User: The target is the ClpA/ClpB AAA lid domain-containing protein from Pentapetalae.

Target sequence: MKSSSSHKAIDLVDEACANVRVQLNSQPEEIDNLERKRMQLEVDLHALDKENDKASKARLVEARKELDDLRDKLQPLMMKYIMEKERIDEIGRLKQKREEEVESAIQAA

Starting nanobody, numbered sequentially along the chain: QVQLVESGGGLVQPGRSLRLSCAASGYSLSTLILAWYRQAPGKQRELVASITTRGKPEYADSVKGRFTISRDNGKNTVYLQMNSLKPEDTAVYYCNVFGSDYWGQGTQVTVSS

Predicted starting complex, target first:
Amino acid sequence: MKSSSSHKAIDLVDEACANVRVQLNSQPEEIDNLERKRMQLEVDLHALDKENDKASKARLVEARKELDDLRDKLQPLMMKYIMEKERIDEIGRLKQKREEEVESAIQAA
Amino acid sequence: QVQLVESGGGLVQPGRSLRLSCAASGYSLSTLILAWYRQAPGKQRELVASITTRGKPEYADSVKGRFTISRDNGKNTVYLQMNSLKPEDTAVYYCNVFGSDYWGQGTQVTVSS
């Protein structure tokens, strides 16, 4: 079972972002571009969250909104990609099974 | 790593409803996109639904209109309301941090007369 994040909730967020990138790394260019933008915004948000001046707080609000908008855009694209990949994988598995059945029938004949 | 625990599965007749819960401990779910997957015997695990931090849901076509994903950040919990259940919905249901390798242990749902 598993390793947990070594340092609380913040480590988990970073881990989740890294895992999302790795899990989807052969995905369409559109998703890849949006994922890179999402990761940049998360870095920006973490940096801005540490500041307490007026400009940083205003940028924090804007960055959070941009991040939420990006997540809303990414979700349906990722969902569609994952479901299509699941379908392609299933087709490949069925083709391999059919080829094995044909090979067995040839050998039996 | 988040500890996710699914519950609410069981044996029900076709046409009935179940509500699954997934509670997290050790980390707040409020900043995460969350998902439900399912795996029927002899099949690969398939994505069922996801929900953003702002509560926007997406569904697989096979469950759209029958299932509702929701979240309660105050209880650190995500839910799957499953209505009009069919035998084809029989599977182990897993909670997941969307796009990641963080999974719960699963809860069995069996729809049978």
């Amino acid at each position: 079972m598993k390793s947990s994040s070594s340092h609380k909730a913040i480590d988990l967020v970073d881990e989740a972002c890294a895992n999302v990138r790795v899990q989807l790394n052969s995905q369409p260019e559109e998703i890849d571009n949006l994922e890179r933008k999402r990761m940049q915004l998360e870095v920006d948000l973490h940096a801005l969250d540490k500041e307490n001046d007026k400009a940083s707080k205003a940028r924090l609000v804007e960055a959070r909104k941009e991040l939420d908008d990006l997540r809303d855009k990414l979700q349906p694209l990722m969902m569609k990609y994952i479901m299509e990949k699941e379908r392609i994988d299933e087709i490949g598995r069925l083709k391999q099974k059919r080829e094995e059945e044909v090979e067995s029938a040839i050998q039996a004949a | 790593q988040v500890q996710l625990v699914e519950s609410g599965g069981g044996l029900v007749q076709p046409g009935r409803s179940l509500r699954l819960s997934c509670a997290a401990s050790g980390y707040s779910l409020s900043t995460l996109i969350l998902a439900w997957y399912r795996q029927a015997p002899g099949k690969q695990r398939e994505l069922v639904a996801s929900i953003t931090t702002r509560g926007k849901p997406e569904y697989a076509d096979s469950v759209k209109g029958r299932f509702t994903i929701s979240r309660d950040n105050g209880k650190n919990t995500v839910y799957l309301q499953m209505n009009s259940l069919k035998p084809e919905d029989t599977a182990v249901y897993y909670c997941n941090v969307f796009g990641s390798d963080y999974w719960g242990q699963g809860t069995q749902v069996t729809v049978s007369s």

Expert: All structures and binding outcomes here are computational predictions, and none comes from an assay.

User: True or false: relative to the starting nanobody, our reference, D101->H is predicted to favor binding.

Expert: False; it is predicted to disfavor binding. The binder's D101, in CDR3, only grazes target N19. With histidine there, no reliable pose emerges, and so slight a contact does not explain why. The reference stays.

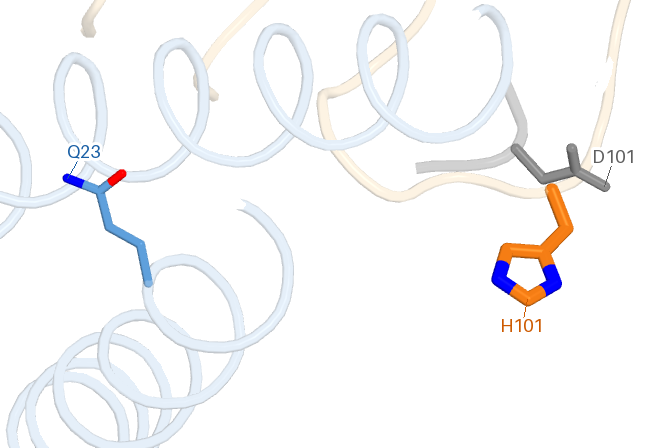
D101->H near target Q23, with the old side chain gray, the new one orange and target residues blue. The close-ups each come from a single predicted structure, whose polar contacts are dashed; the text counts only contacts that most of the models share.

User: Does L29->I + L32->D + K56->L + G99->V bring about stronger predicted binding than the reference?

Expert: No, predicted binding weakens, and the pose becomes uncertain. In the reference's CDR1, L29 has no steady partner and L32 brushes target L12. K56 in CDR2 rests against target D72, and G99 in CDR3 shares a backbone hydrogen bond with target V20. Putting a charge near a leucine or crowding that backbone bond could hurt, but no substitution is isolated.

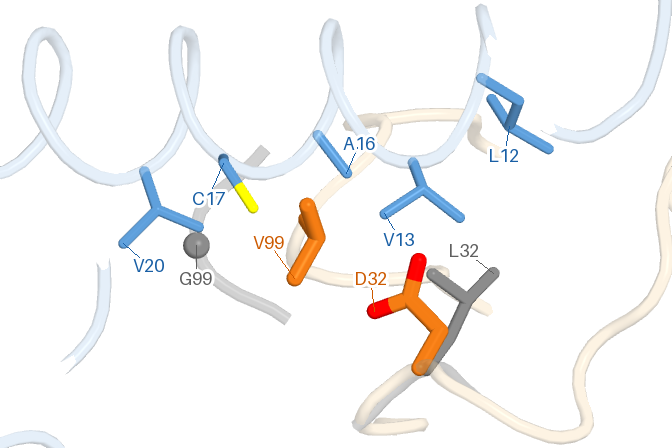
G99->V and L32->D overlaid on the reference pose, with target L12, V13, A16, C17 and V20.

User: How would you describe the predicted impact of L32->N + P57->A + E58->L + D101->H on binding?

Expert: Positive, most likely, and this design becomes the reference. In CDR2, L58 covers target Q75, P76 and M79 as glutamate did, and leucine plausibly suits that largely nonpolar patch better. A57 skims Q75 much as proline did. H101 now packs and hydrogen-bonds with target N19, although the same substitution fared worse alone. N32 has no steady partner, and binder V2 and Y27 let go of target L12, with Y27 also leaving A9. The gain belongs to the set as a whole.

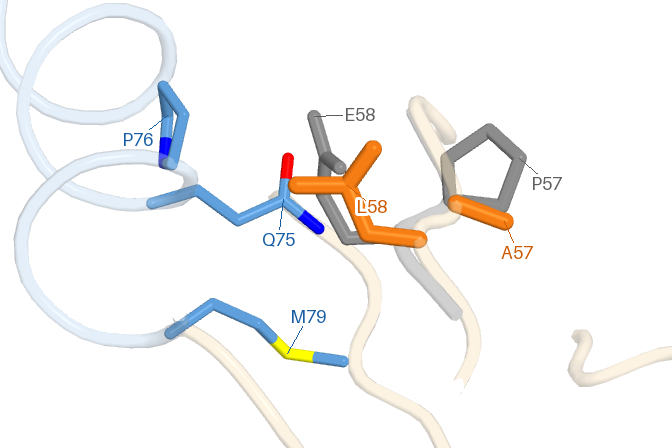
E58->L and P57->A beside target Q75, P76 and M79.

User: True or false: N32->T + K56->Q + L58->N + G99->L is predicted to favor binding over this reference.

Expert: False; it is predicted to disfavor binding greatly, leaving no dependable pose. Binder N32 and G99 have little or no contact to lose, and K56 bonds to target Q75 through its backbone, which glutamine also has. Putting polar asparagine in place of L58, against target P76 and M79, is one plausible cause.

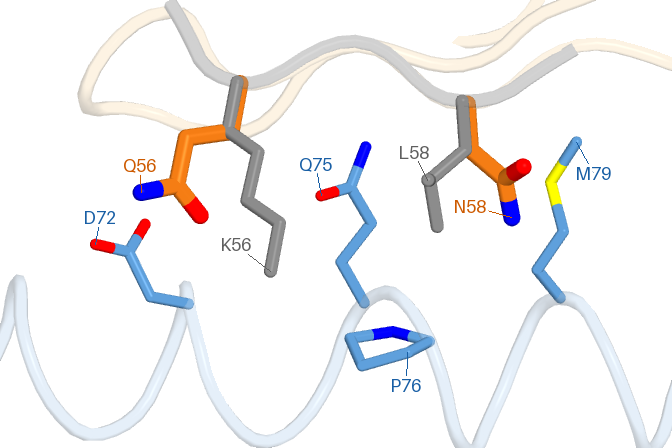
L58->N and K56->Q overlaid on the reference pose, with target D72, Q75, P76 and M79.

User: Is T31->I + S50->Q + R54->M + F98->W expected to strengthen binding?

Expert: No, predicted binding weakens sharply, and the binder finds no convincing placement. In the reference, T31's backbone bonds to target R71, S50 hydrogen-bonds to target Q75, R54 forms salt bridges with target D69 and D72, and F98 lies against target M78, M79 and I82. Methionine cannot make those salt bridges, while glutamine and tryptophan may be too bulky. Their separate effects are unknown.

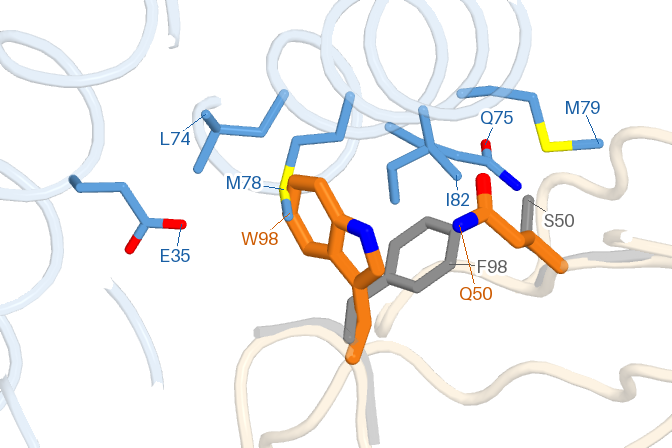
F98->W and S50->Q overlaid on the reference pose, with target E35, L74, Q75, M78, M79 and I82.

User: What is the predicted impact of I33->V + S50->N + R54->G + L58->S?

Expert: Strongly negative, most likely, with no trustworthy pose. Binder I33, S50 and L58 all meet target Q75 in the reference, so these substitutions alter its surroundings together. Glycine also removes R54's positive charge from the target's aspartates, and serine gives up L58's nonpolar bulk. Any of these could contribute.

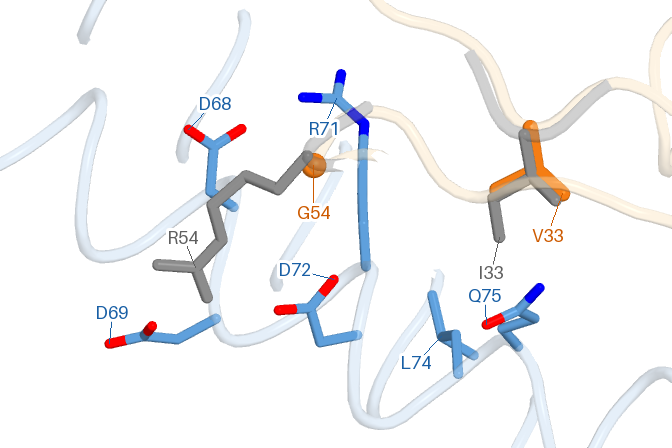
R54->G and I33->V overlaid on the reference pose, with target D68, D69, R71, D72, L74 and Q75.

User: True or false: relative to the reference, L34->M would favor binding in the predictions.

Expert: True, and M34 is carried into the new reference. Neither leucine nor methionine at this CDR1 position holds a steady contact with the target, so contacts do not explain the gain. An effect on the nanobody's internal packing is possible.

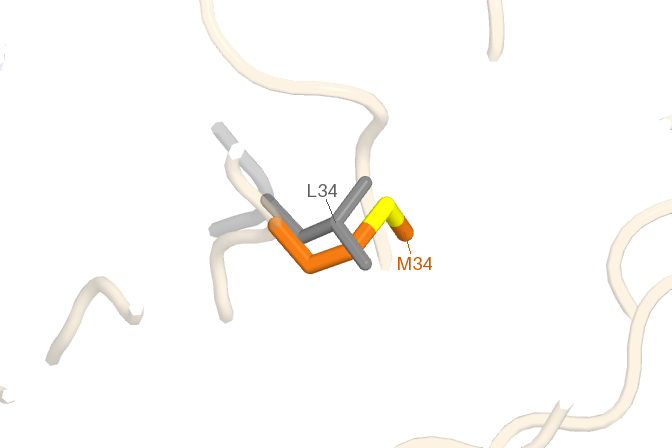
L34->M, with no target residue close enough to be drawn.

User: Does L29->I + I33->N + K56->L + G99->V bring about stronger predicted binding?

Expert: No, predicted binding is far weaker. Binder I33 packs against target R71 and Q75, whereas N33 hardly reaches them. L56 leans on target D72, a poor chemical match, and the backbone bond from position 56 to Q75 is gone. I29 remains out of contact, V99 grazes target M78 as glycine did, and binder F98 gains packing on Q75. The losses at 33 and 56 are suspects, though neither is isolated.

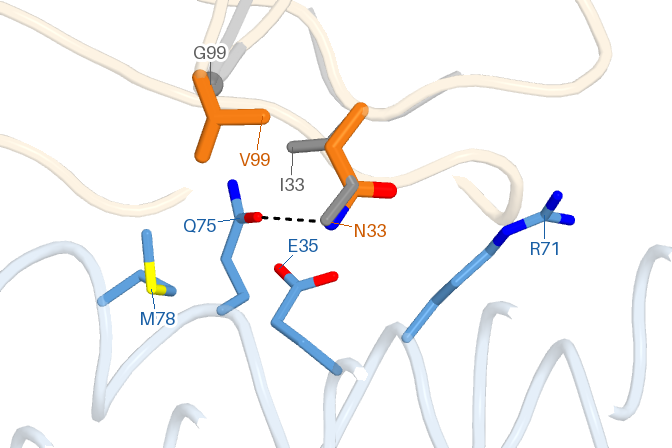
I33->N and G99->V with target E35, R71, Q75 and M78.

User: How would you describe the expected impact of S50->G + I51->A + F98->L + G99->A?

Expert: Very negative, most likely, and no pose is well supported. Glycine removes the hydroxyl with which binder S50 bonds to target Q75. I51 and G99 make only glancing contacts, although shrinking I51 could loosen CDR2. Leucine changes the shape offered to target M78, M79 and I82 while staying nonpolar. This design cannot apportion the loss.

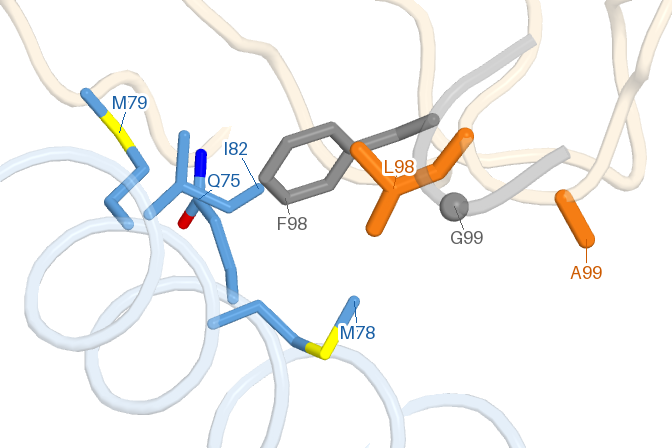
F98->L and G99->A overlaid on the reference pose, with target Q75, M78, M79 and I82.

User: True or false: A57->P is predicted to favor binding relative to the reference.

Expert: False; restoring the original proline is predicted to disfavor binding, so A57 stays. Both residues only skim target Q75, leaving the difference unexplained by contacts. Proline may constrain CDR2 unhelpfully in this background.

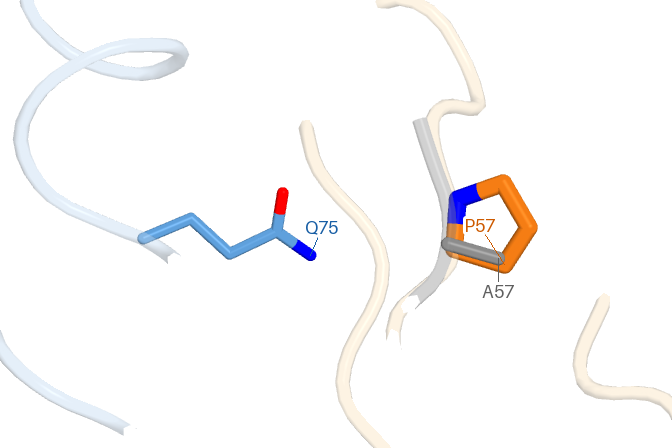
A57->P beside target Q75.

User: Is S50->F + R54->L + Y59->R + F98->T predicted to bind more strongly than the reference?

Expert: No, predicted binding drops steeply, with no credible pose. Phenylalanine cannot reproduce S50's side-chain hydrogen bond to target Q75, and leucine cannot replace R54's salt bridges. Threonine offers target M78, M79 and I82 much less nonpolar surface than F98. Arginine adds charge where binder Y59 brushes M79. Each is a possible liability.

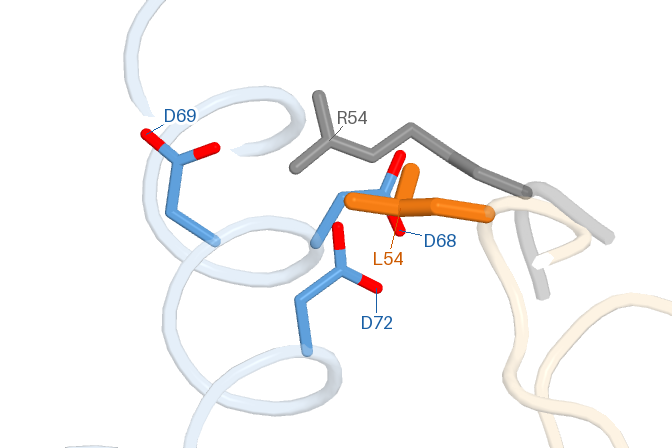
R54->L overlaid on the reference pose, with target D68, D69 and D72.

User: What impact is F98->L alone predicted to have?

Expert: Positive, most likely, and this design becomes the reference. L98 keeps phenylalanine's packing on target M78, M79 and I82. In the binder's framework, G42 gains a backbone hydrogen bond to target R93, and Q44 settles against target D89. The smaller side chain may let the nanobody seat better along the helix. This also suggests that the earlier loss in a design containing F98->L depended on the accompanying substitutions.

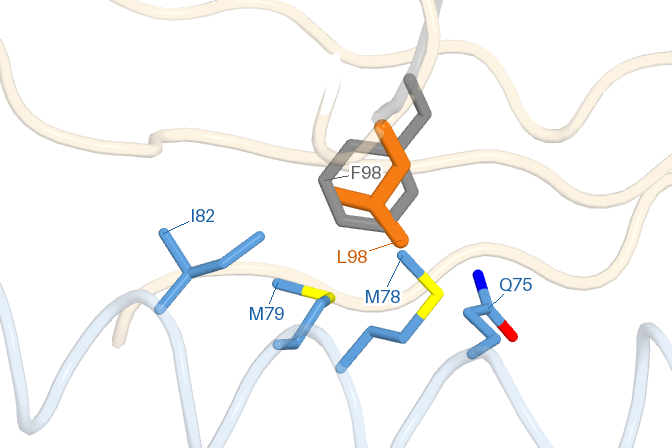
F98->L with target Q75, M78, M79 and I82.

User: True or false: T52->I is expected to favor binding over this reference.

Expert: False; it is predicted to disfavor binding by a wide margin. Binder T52, in CDR2, hydrogen-bonds to target D72 and packs against Q75. Isoleucine touches both but has no hydroxyl for the aspartate. Neighboring T53 also loses its hydrogen bond to target D68 and its packing on R71, and binder Q44 leaves target D89. The hydroxyl appears to help hold the loop in place.

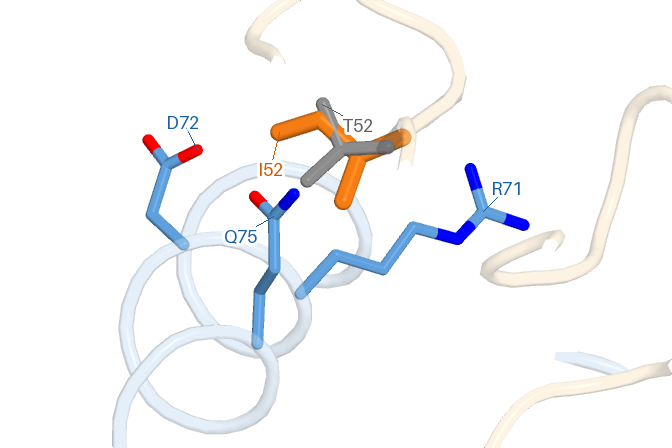
T52->I with target R71, D72 and Q75, the old binder overlaid on the new pose.

User: Does G55->D bring about stronger predicted binding?

Expert: No; predicted binding roughly matches the reference, which keeps G55. Neither glycine nor aspartate engages the target steadily from this CDR2 position, which probably explains why the added charge is tolerated.

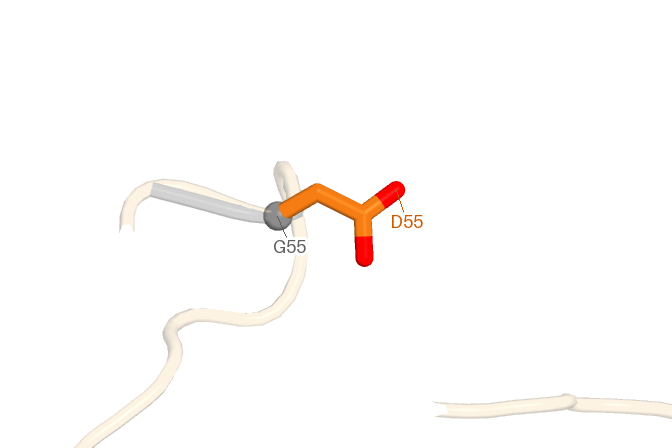
G55->D with the old binder overlaid on the new pose and no target residue near enough to draw.

User: How would you describe the predicted impact of L98->Y?

Expert: Strongly negative, most likely. Leucine's packing on target M78, M79 and I82 gives way to no reliable pose at all. Phenylalanine does fit here, so the ring alone is unlikely to be responsible. Tyrosine's hydroxyl probably adds length and polarity that this nonpolar patch cannot accommodate.

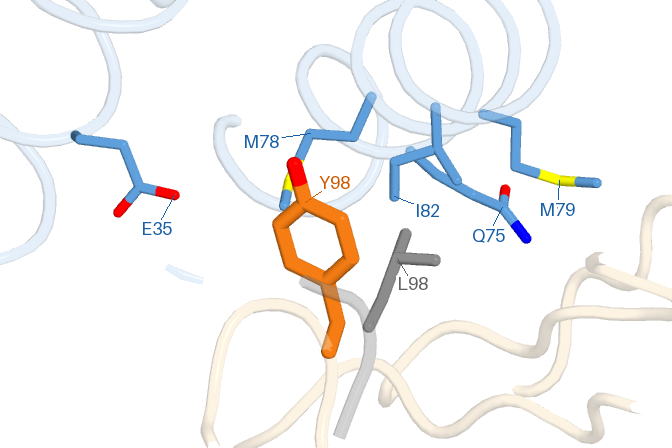
L98->Y overlaid on the reference pose, with target E35, Q75, M78, M79 and I82.

User: True or false: I33->N + A57->P + L98->F + H101->D is predicted to favor binding.

Expert: False; predicted binding is essentially unaffected, and the reference stays. N33 trades isoleucine's packing for a hydrogen bond to the backbone of target R71. F98 covers the same patch as leucine and also reaches target Q75. P57 skims Q75, and neither residue at 101 has a steady partner. Binder Q44 and L47 lose packing on target D89 and M83, respectively. P57 and F98 each fared worse in single comparisons, so the new contacts may compensate, or the effects may not add up simply.

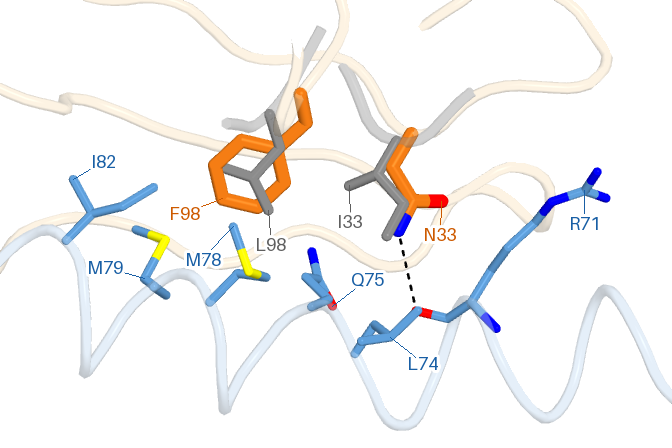
L98->F and I33->N with target R71, L74, Q75, M78, M79 and I82.

User: Does I33->N + S50->A + R54->M + K56->R strengthen predicted binding?

Expert: No, predicted binding weakens greatly, and the pose is unresolved. Alanine lacks S50's hydroxyl for target Q75, and methionine lacks R54's charge for target D69 and D72. Those losses seem likelier causes than N33, tolerated in the previous design, or R56, which keeps lysine's charge at a position that bonds through its backbone. None is isolated here.

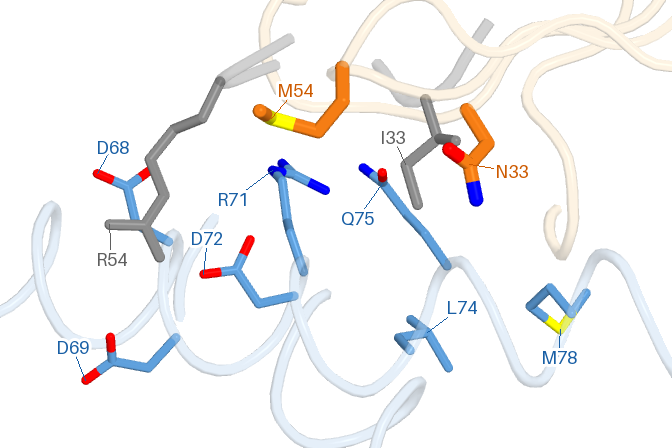
I33->N and R54->M with target D68, D69, R71, D72, L74, Q75 and M78.

User: Which design is best overall, and what does this target want from a binder?

Expert: The best carries L32->N + L34->M + P57->A + E58->L + F98->L + D101->H. It is predicted to bind far better than the start, with moderate confidence in its interface.

Its sequence: QVQLVESGGGLVQPGRSLRLSCAASGYSLSTNIMAWYRQAPGKQRELVASITTRGKALYADSVKGRFTISRDNGKNTVYLQMNSLKPEDTAVYYCNVLGSHYWGQGTQVTVSS

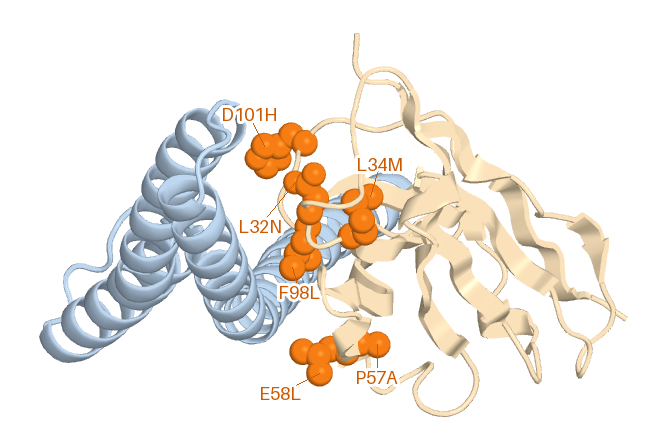
The whole final complex, with the target pale blue, the binder pale orange and side chains that differ from the start as orange spheres.

The predictions favor a binder that follows the target's helical surface from D68 to R93, with CDR2 doing much of the work. Target D68, D69 and D72 are best met by hydroxyls at binder 52 and 53 and a positive charge at 54. Target Q75 takes hydrogen bonds from a small serine at 50 and the backbone at 56. The evidence for T52 is direct, whereas S50 and R54 change only in combinations, all of which fare far worse.

Around target P76, M78, M79, I82 and M83, the predictions favor medium-sized nonpolar side chains: leucines at binder 47, 58 and 98, with only 98 compared on its own. Binder T31 and I33 meet target R71, while framework G42 and Q44 cover the far end, from target E86 to R93. M34 and A57 are favored despite little or no contact, and position 55 tolerates aspartate.

The predictions argue against isoleucine at 52, tyrosine at 98 and, depending on the background, proline at 57. Less directly, they warn against giving up the serine at 50, the charge at 54 or the nonpolar surface at 58.